The target was a heme-binding protein from a Dehalococcoidia bacterium.

Target sequence: MLKRKTLTLEEAMRVINAVIDHAKKSNHIGIATVIVNPHGEIIASAKMDGRSPRFYKAAHRKAYSAAKFERDTSAIIDLHAASEAEGRKGPHDWNDSMLSTLPGGYLVVDEEENILGAVSVAGGTGGEFSDWNFIKIGFAALGDGYHHRPGMGEH

Starting minibinder sequence: GMLFERKDESQVYIMKALSGYPIVIIVDPDDDEKLHVLTEEQLAKLPEIVEQLKKDGFKLIGEWN

This is the structural model for those sequences.
């Protein structure tokens, strides 16, 4: 039997609290954030009051997709765009309705490249309040030794 | 990149993929996603596409580099 490292509930709550506290202190319109294990199962999730339920659903699918593809959703977008440019079916035509081609899902790996799960934000409004800038706050809350896995073309 | 949304919760993303492809992602109210790579002709007409989105009731709700 293989033991698999995963984000703990305590780590997931640190991400949620840091990201949500930042949005609140900044009087942002609100976000949703989802943290999943390496199998795409929810460890913890939150959606700020008044933000459309669509943002929770988007955040869940982003985190799930990052976990299943074992890289950030930017890589899934790139794969789909390349397939579409060549006239082929891409990830959204596959038999998994949870898969998403939206930005804002980020794989979480440790320094040994163990896949610990994924985190996401939906409902970012751009600039300093982009999905990515919220996620950076979440990674800072995890501390040193955690990073994400961007697409193949990211250098 | 840009994210548009209208009252029925349909969404349109206009952005570049990491490899530079200019793309549009359309999300219907039932969360079916369609991704299209813009042709050079469509990219040249992007201001008209954005104006048509606004005429169709879409509002810009997100913008990023």
């Amino acid at each position: 039997m293989l033991k698999r490292k995963t984000l703990t509930l305590e780590e997931a709550m640190r991400v949620i609290n840091a990201v949500i506290d930042h949005a609140k202190k900044s009087n942002h319109i609100g976000i949703a954030t989802v943290i999943v294990n390496p199998h795409g199962e929810i460890i913890a999730s939150a959606k700020m009051d008044g933000r459309s339920p669509r943002f929770y659903k988007a955040a869940h699918r982003k985190a799930y997709s990052a976990a299943k593809f074992e890289r950030d959703t930017s890589a899934i977008i790139d794969l789909h765009a390349a397939s579409e440019a060549e006239g082929r079916k891409g990830p959204h035509d596959w038999n998994d309705s949870m898969l998403s081609t939206l930005p804002g899902g980020y794989l979480v790996v440790d320094e040994e490249e163990n896949i610990l799960g994924a985190v996401s934000v939906a409902g970012g409004t751009g600039g300093e309040f982009s999905d990515w800038n919220f996620i950076k706050i979440g990674f800072a809350a995890l501390g040193d030794g955690y990073h994400h896995r961007p697409g193949m073309g990211e250098h | 990149g840009m994210l548009f949304e209208r009252k029925d919760e349909s969404q349109v993303y206009i952005m570049k993929a990491l490899s530079g492809y200019p793309i549009v992602i359309i999300v219907d109210p039932d969360d079916d996603e369609k991704l299209h790579v813009l042709t050079e002709e469509q990219l040249a007409k992007l201001p008209e596409i954005v104006e048509q989105l606004k005429k169709d009731g879409f509002k810009l709700i997100g913008e990023w580099n």

All structures and binding outcomes here are in silico predictions, based on a model's assessment of the interface rather than on measurement.

## Design 1: V37R

V37R gave a poorer predicted binder than the starting design. The binder's valine had rested against target A81 and E84. Arginine made a backbone hydrogen bond with E84 and touched target A85, but left A81, while binder Y21 lost its hold on A85. A compact nonpolar side chain probably suited this alanine-rich helix better.

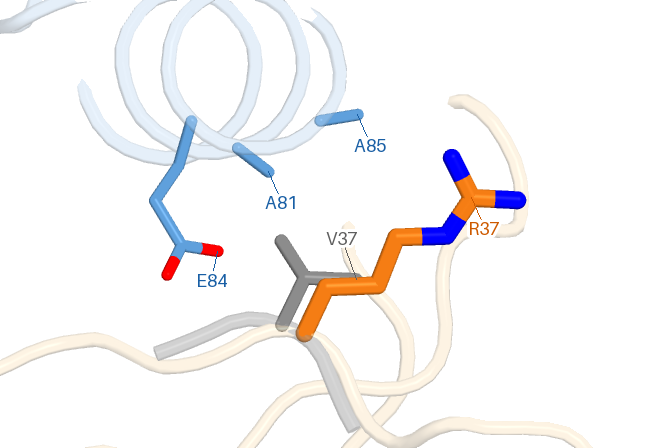
Close-up of V37R with target A81, E84 and A85, showing the old side chain in gray, the new one in orange and target residues in blue. Here and below, any dashes link polar atoms that lie close in one sampled model; only those that persist from model to model count as bonds in the text.

## Design 2: Q11G

With Q11G, the modelled interaction became much weaker. The glutamine had only grazed target R54 and F55, yet the glycine variant could not be placed confidently on the target. Such light contact hardly explained the loss. Glycine favors strands poorly, so it may have loosened the binder's second strand.

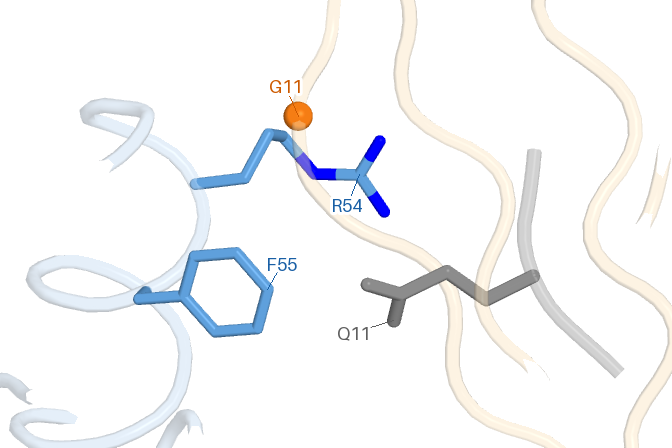
Q11G laid onto the earlier design's pose, with target R54 and F55.

## Design 3: A17Y

A17Y weakened the modelled interaction. Alanine had sat against target D78, and tyrosine extended that contact to S74 and I77, also hydrogen bonding to the S74 backbone. Elsewhere some contacts formed, but binder L18 lost target S74 and binder E63 lost its backbone pairing with target G127. The large ring may have displaced its neighbors.

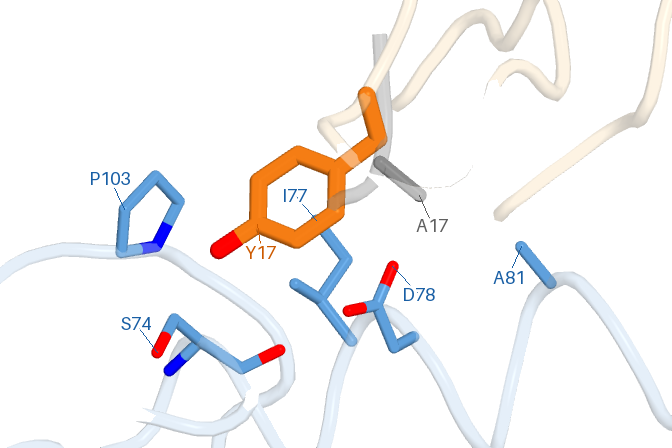
A17Y beside target S74, I77 and D78.

## Design 4: A17T

A17T produced a better predicted binder and became the current lead. Threonine kept alanine's contact with target D78 and added a hydrogen bond to it. A small hydroxyl-bearing residue plausibly complemented the aspartate without tyrosine's bulk. Contacts also shifted farther away, where binder D31 traded a salt bridge with target K57 for one with R61.

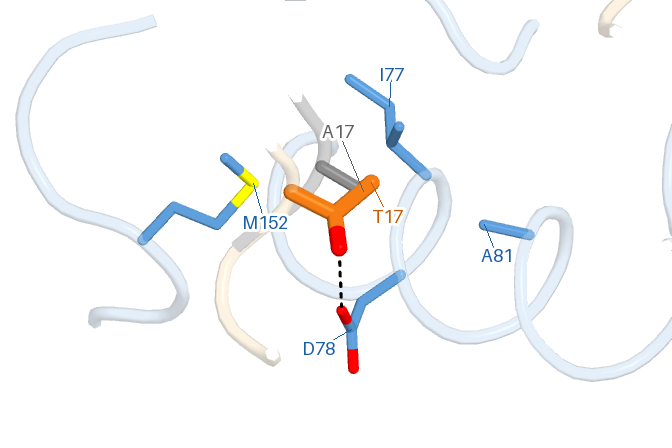
A17T with target I77, D78 and A81.

## Design 5: V37D

The modelled interaction was weaker with V37D than with the current lead. Valine's contact with target A81 disappeared, and the aspartate put a negative charge close to target E84. Repulsion probably contributed, although arginine had also fared poorly here, suggesting that losing the nonpolar contact mattered too.

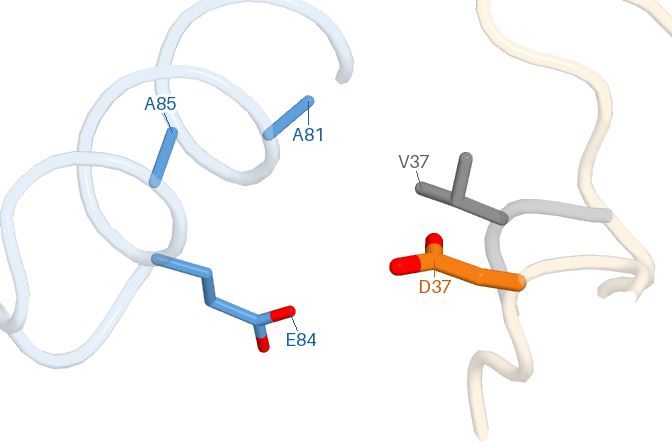
V37D facing target A81, E84 and A85.

## Design 6: L35Y

L35Y was a poorer predicted binder than the current lead. Leucine, on the binder's fourth strand, had lain against target H80, A81 and E84. Tyrosine kept H80 but turned toward H92 and T101, hydrogen bonding to the latter, while binder E33 lost a hydrogen bond to that same threonine. The new polar contacts apparently did not repay the lost fit along the helix.

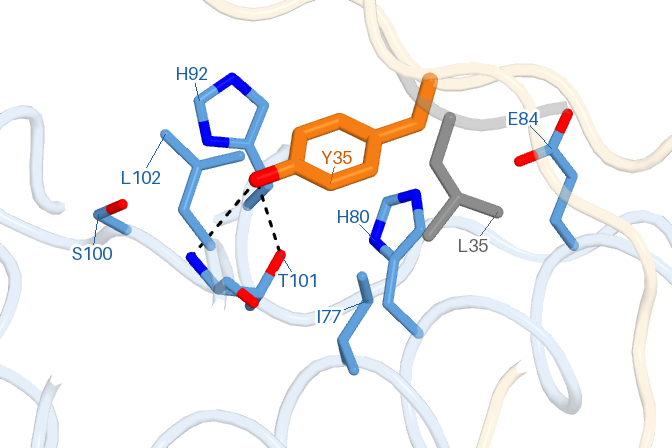
L35Y among target H80, E84, H92 and T101.

## Design 7: P29D

P29D left predicted binding about the same, and the current lead was retained. Both proline and aspartate only brushed target R54 from a binder loop. The added negative charge formed no salt bridge with that arginine, which may explain why it brought no benefit.

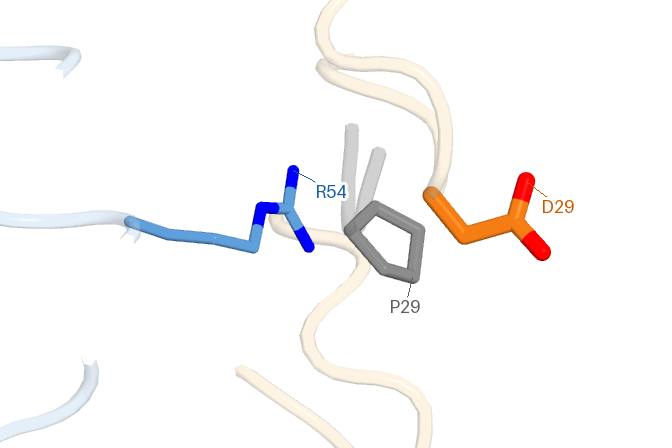
P29D near target R54.

## Design 8: D30H

D30H made little difference to the modelled interaction and was not kept. The aspartate, in the same loop, had made a backbone hydrogen bond with target K57, which histidine scarcely reached. Meanwhile binder D31 gained a salt bridge with K57 and lost the one with target R61. These rearrangements seemed roughly to cancel.

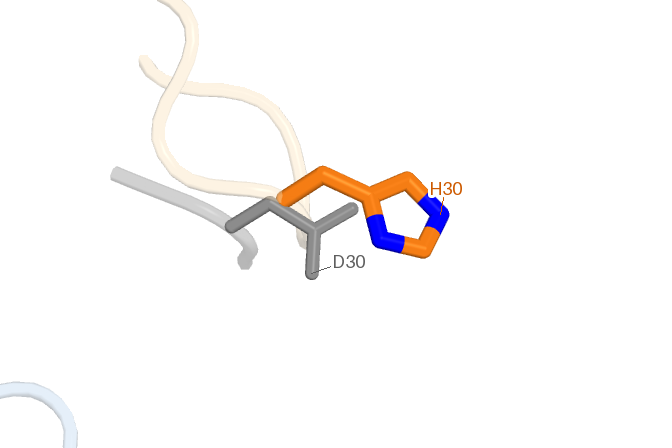
D30H, with no target residue close enough to be drawn.

## Design 9: E9A

The modelled interaction grew stronger with E9A, which joined A17T in the current lead. Glutamate had hydrogen bonded to target S52. Alanine gave that up, kept the backbone hydrogen bond with target R54 and settled against F55. Binder V27 and D31 also gained contact with R54, suggesting that a smaller side chain let the surfaces sit closer together.

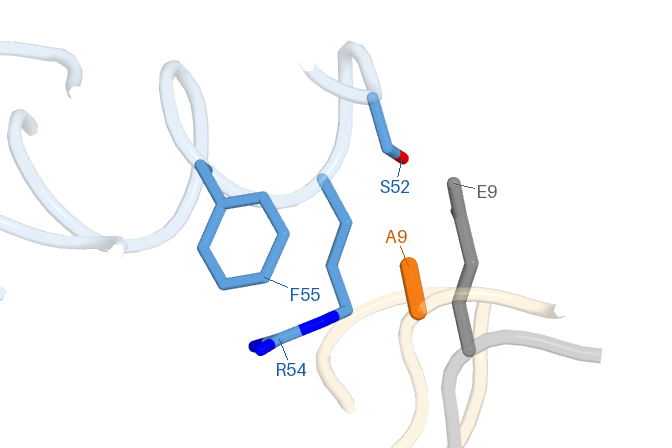
E9A alongside target S52, R54 and F55.

## Design 10: A9W

Enlarging the same position with A9W yielded a poorer predicted binder. Tryptophan preserved alanine's backbone hydrogen bond with target R54 and its contact with F55, and reached R51 and S52 as well. Binder Q11 gained contact with R54, but V27 lost it. Since alanine had outdone both glutamate and tryptophan, small size appeared more valuable here than reach.

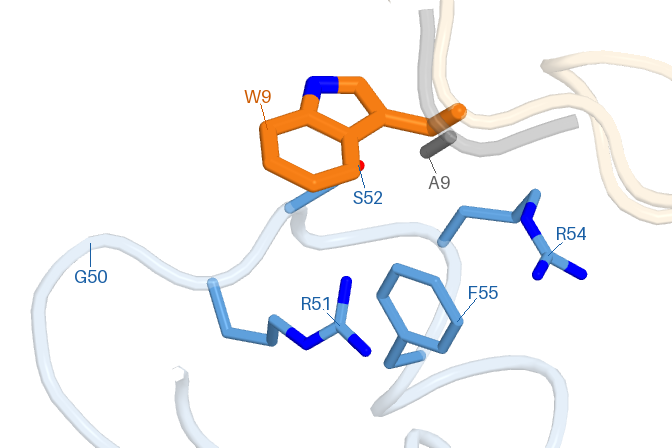
A9W with target R51, S52, R54 and F55.

## Design 11: E33M

E33M strengthened the modelled interaction and was added to the current lead. Glutamate had hydrogen bonded to target S100 and T101 and touched L102. Methionine made none of those bonds, lying instead against target H80 and T101, while binder E5 and Q11 gained contacts with target F55 and R54, respectively. Burying a carboxylate costs it favorable contact with water, so a flexible nonpolar chain may have filled this site more cheaply.

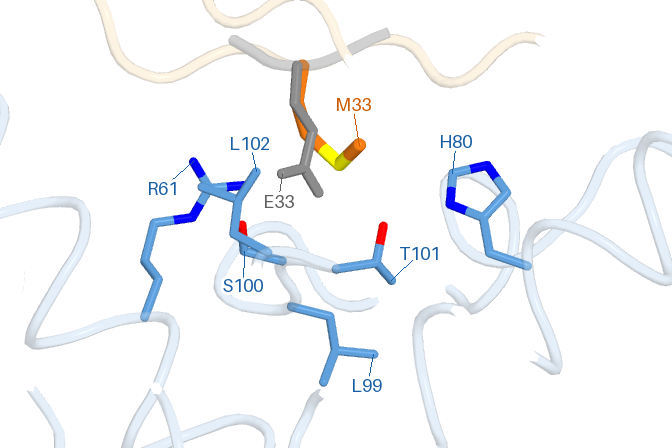
E33M next to target H80, S100, T101 and L102.

## Design 12: V37L

Predicted binding was essentially unchanged by V37L, so valine stayed. Leucine kept the contact with target A81 and extended to E84 and A85, without a clear return. Set beside the arginine and aspartate results, this suggested that the position needed a nonpolar residue on A81 but allowed some freedom in size.

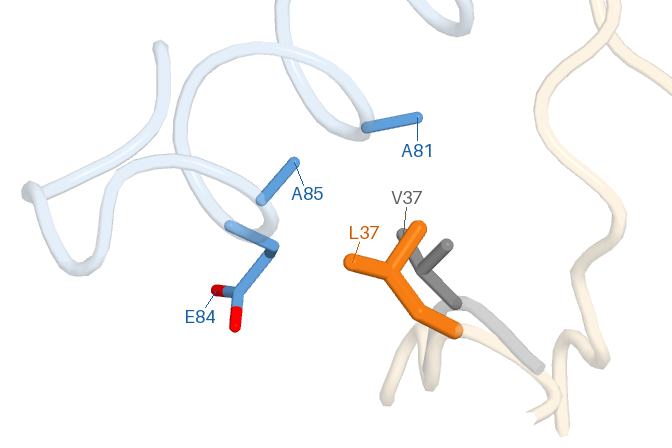
V37L against target A81, E84 and A85.

## Design 13: I23E

I23E was a far poorer predicted binder. Isoleucine, on the binder's third strand, had only lightly touched target I77 and A81, and the model found no reliable binding arrangement for the glutamate variant. The contacts alone did not account for this. A charge facing that nonpolar patch may have been costly, or the binder's sheet may have depended on the isoleucine.

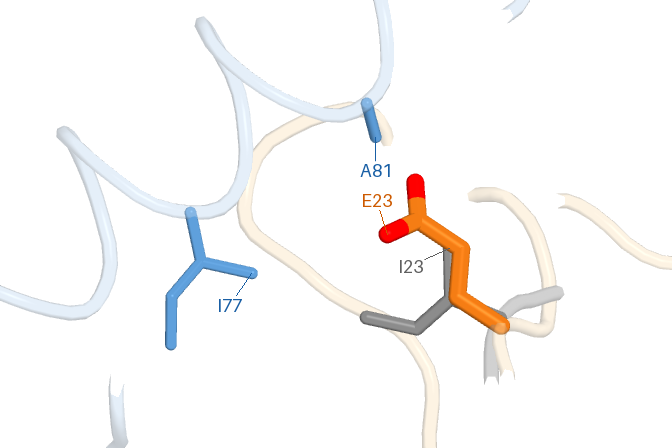
I23E laid onto the earlier design's pose, with target I77 and A81.

## Design 14: Y21L

Y21L made the modelled interaction weaker. The tyrosine had spread across target A81, A82 and A85, whereas leucine reached only A81, although binder L18 picked up a contact with target M152. Alanines leave a shallow surface on a helix, which a broad aromatic ring probably covered better than a shorter, branched chain.

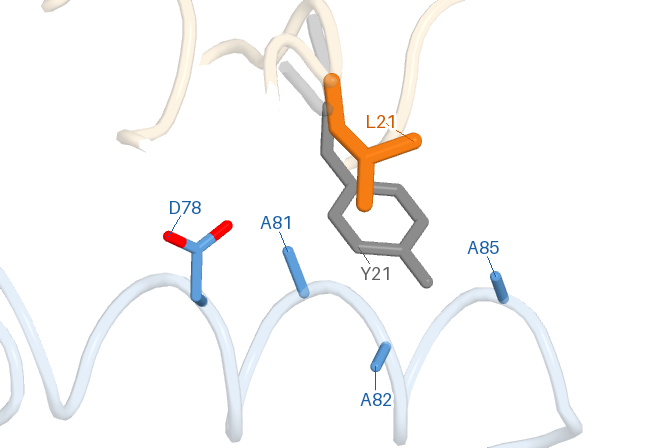
Y21L over target A81, A82 and A85.

## Design 15: D31Y

Predicted binding fell sharply with D31Y. Aspartate had nestled among target R54, K57 and A58, forming salt bridges with R54 and R61. Tyrosine touched target A58 and L102 and kept a backbone hydrogen bond with R61, but both salt bridges vanished. Binder Q11 also lost target R54, and binder E5 lost F55. A bulky, neutral ring seemed badly matched to this positively charged site.

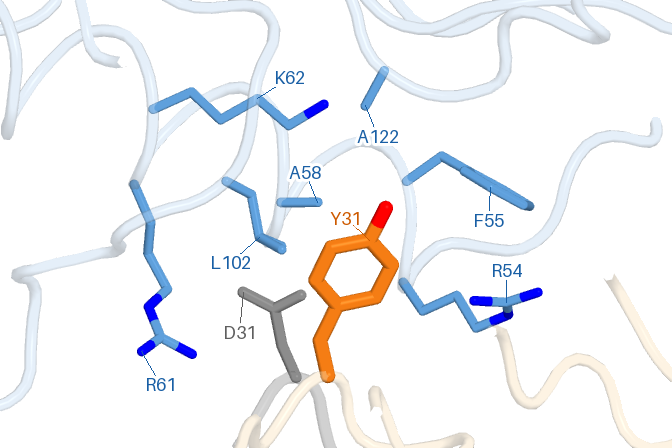
D31Y with target R54, A58, R61 and L102.

## Design 16: D30N

D30N was neither a better nor a poorer predicted binder, and the current lead stood. Asparagine preserved the backbone hydrogen bond with target K57 while removing the negative charge. Together with the histidine result, this implied that the charge at binder position 30 contributed little.

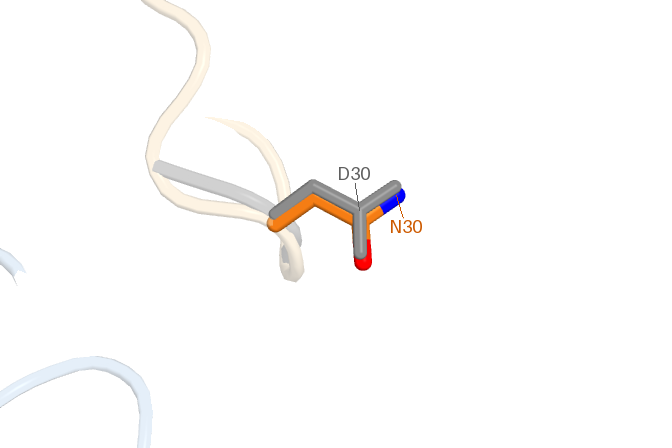
D30N, with no target residue near enough to show.

## Design 17: E5L

With E5L, the modelled interaction weakened. Glutamate, on the binder's first strand, had formed a salt bridge with target R51 and leaned against F55. Leucine made only glancing contact with either. The lost charge pairing was a likely cause, and new contacts from binder A9 and L18 did not make up the difference.

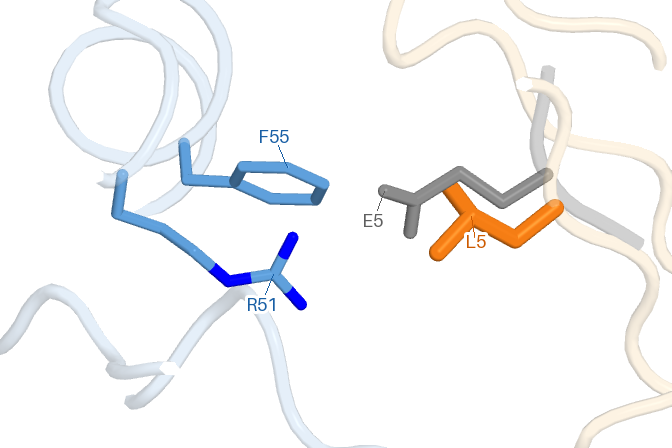
E5L beside target R51 and F55.

## Design 18: D31E

D31E gave a poorer predicted binder than the current lead. Glutamate retained the salt bridges with target R54 and R61, the backbone hydrogen bond with R61 and the contacts with K57 and A58, so the contacts did not explain the decline. Its extra methylene may have strained the fit. As with tyrosine, a larger side chain fared worse than aspartate.

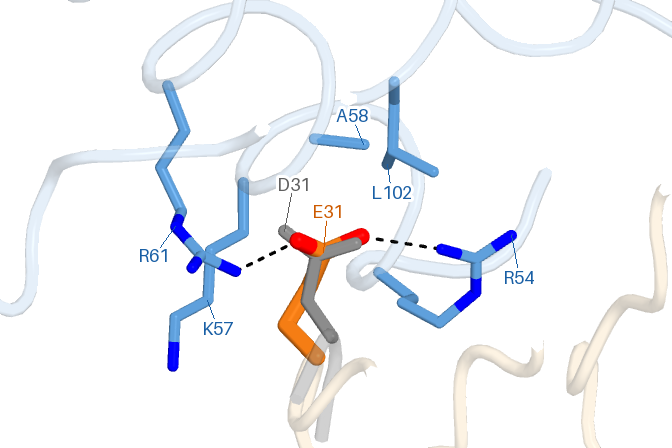
D31E among target R54, K57, A58 and R61.

## The final design

The best design carried E9A, A17T and E33M. It was a much better predicted binder than the starting design, and its interface was modelled with confidence.

Final sequence: GMLFERKDASQVYIMKTLSGYPIVIIVDPDDDMKLHVLTEEQLAKLPEIVEQLKKDGFKLIGEWN

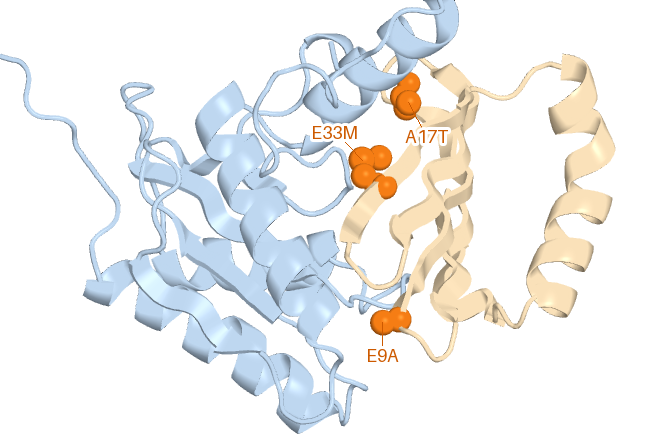
The whole final complex, with the target in pale blue, the binder in pale orange and the side chains that differ from the start as orange spheres.

## What the target wanted

At the target's basic patch, the predictions favored precisely placed acids: binder D31 paired with target R54 and R61, and binder E5 with target R51. Nearby, they favored a small alanine at binder position 9 against target F55, and retaining Q11, which hydrogen bonded to target R54 in the final model. Binder loop positions 29 and 30 tolerated the substitutions tried.

Along the target helix from S74 to A85, the predictions favored a small hydrogen-bonding threonine at binder position 17, which joined binder L18 and S19 around target D78. The rest of that helix suited largely nonpolar partners: aromatic Y21 across the target's alanines, I23 nearby, leucine at 35, and valine or leucine at 37. Methionine was preferred to glutamate at binder position 33, against target H80 and T101. Binder Y13, M15, I25 and V27 covered target L102 and P103, but were never varied.

The predictions argued against bulky rings at binder positions 9, 17, 31 and 35, a longer acid at 31, glycine at 11, glutamate at 23 and either charge at 37. They also disfavored leucine in place of the acid at 5 or the ring at 21. Overall, they favored side chains matched to the available space and local charge over those that simply reached more of the target.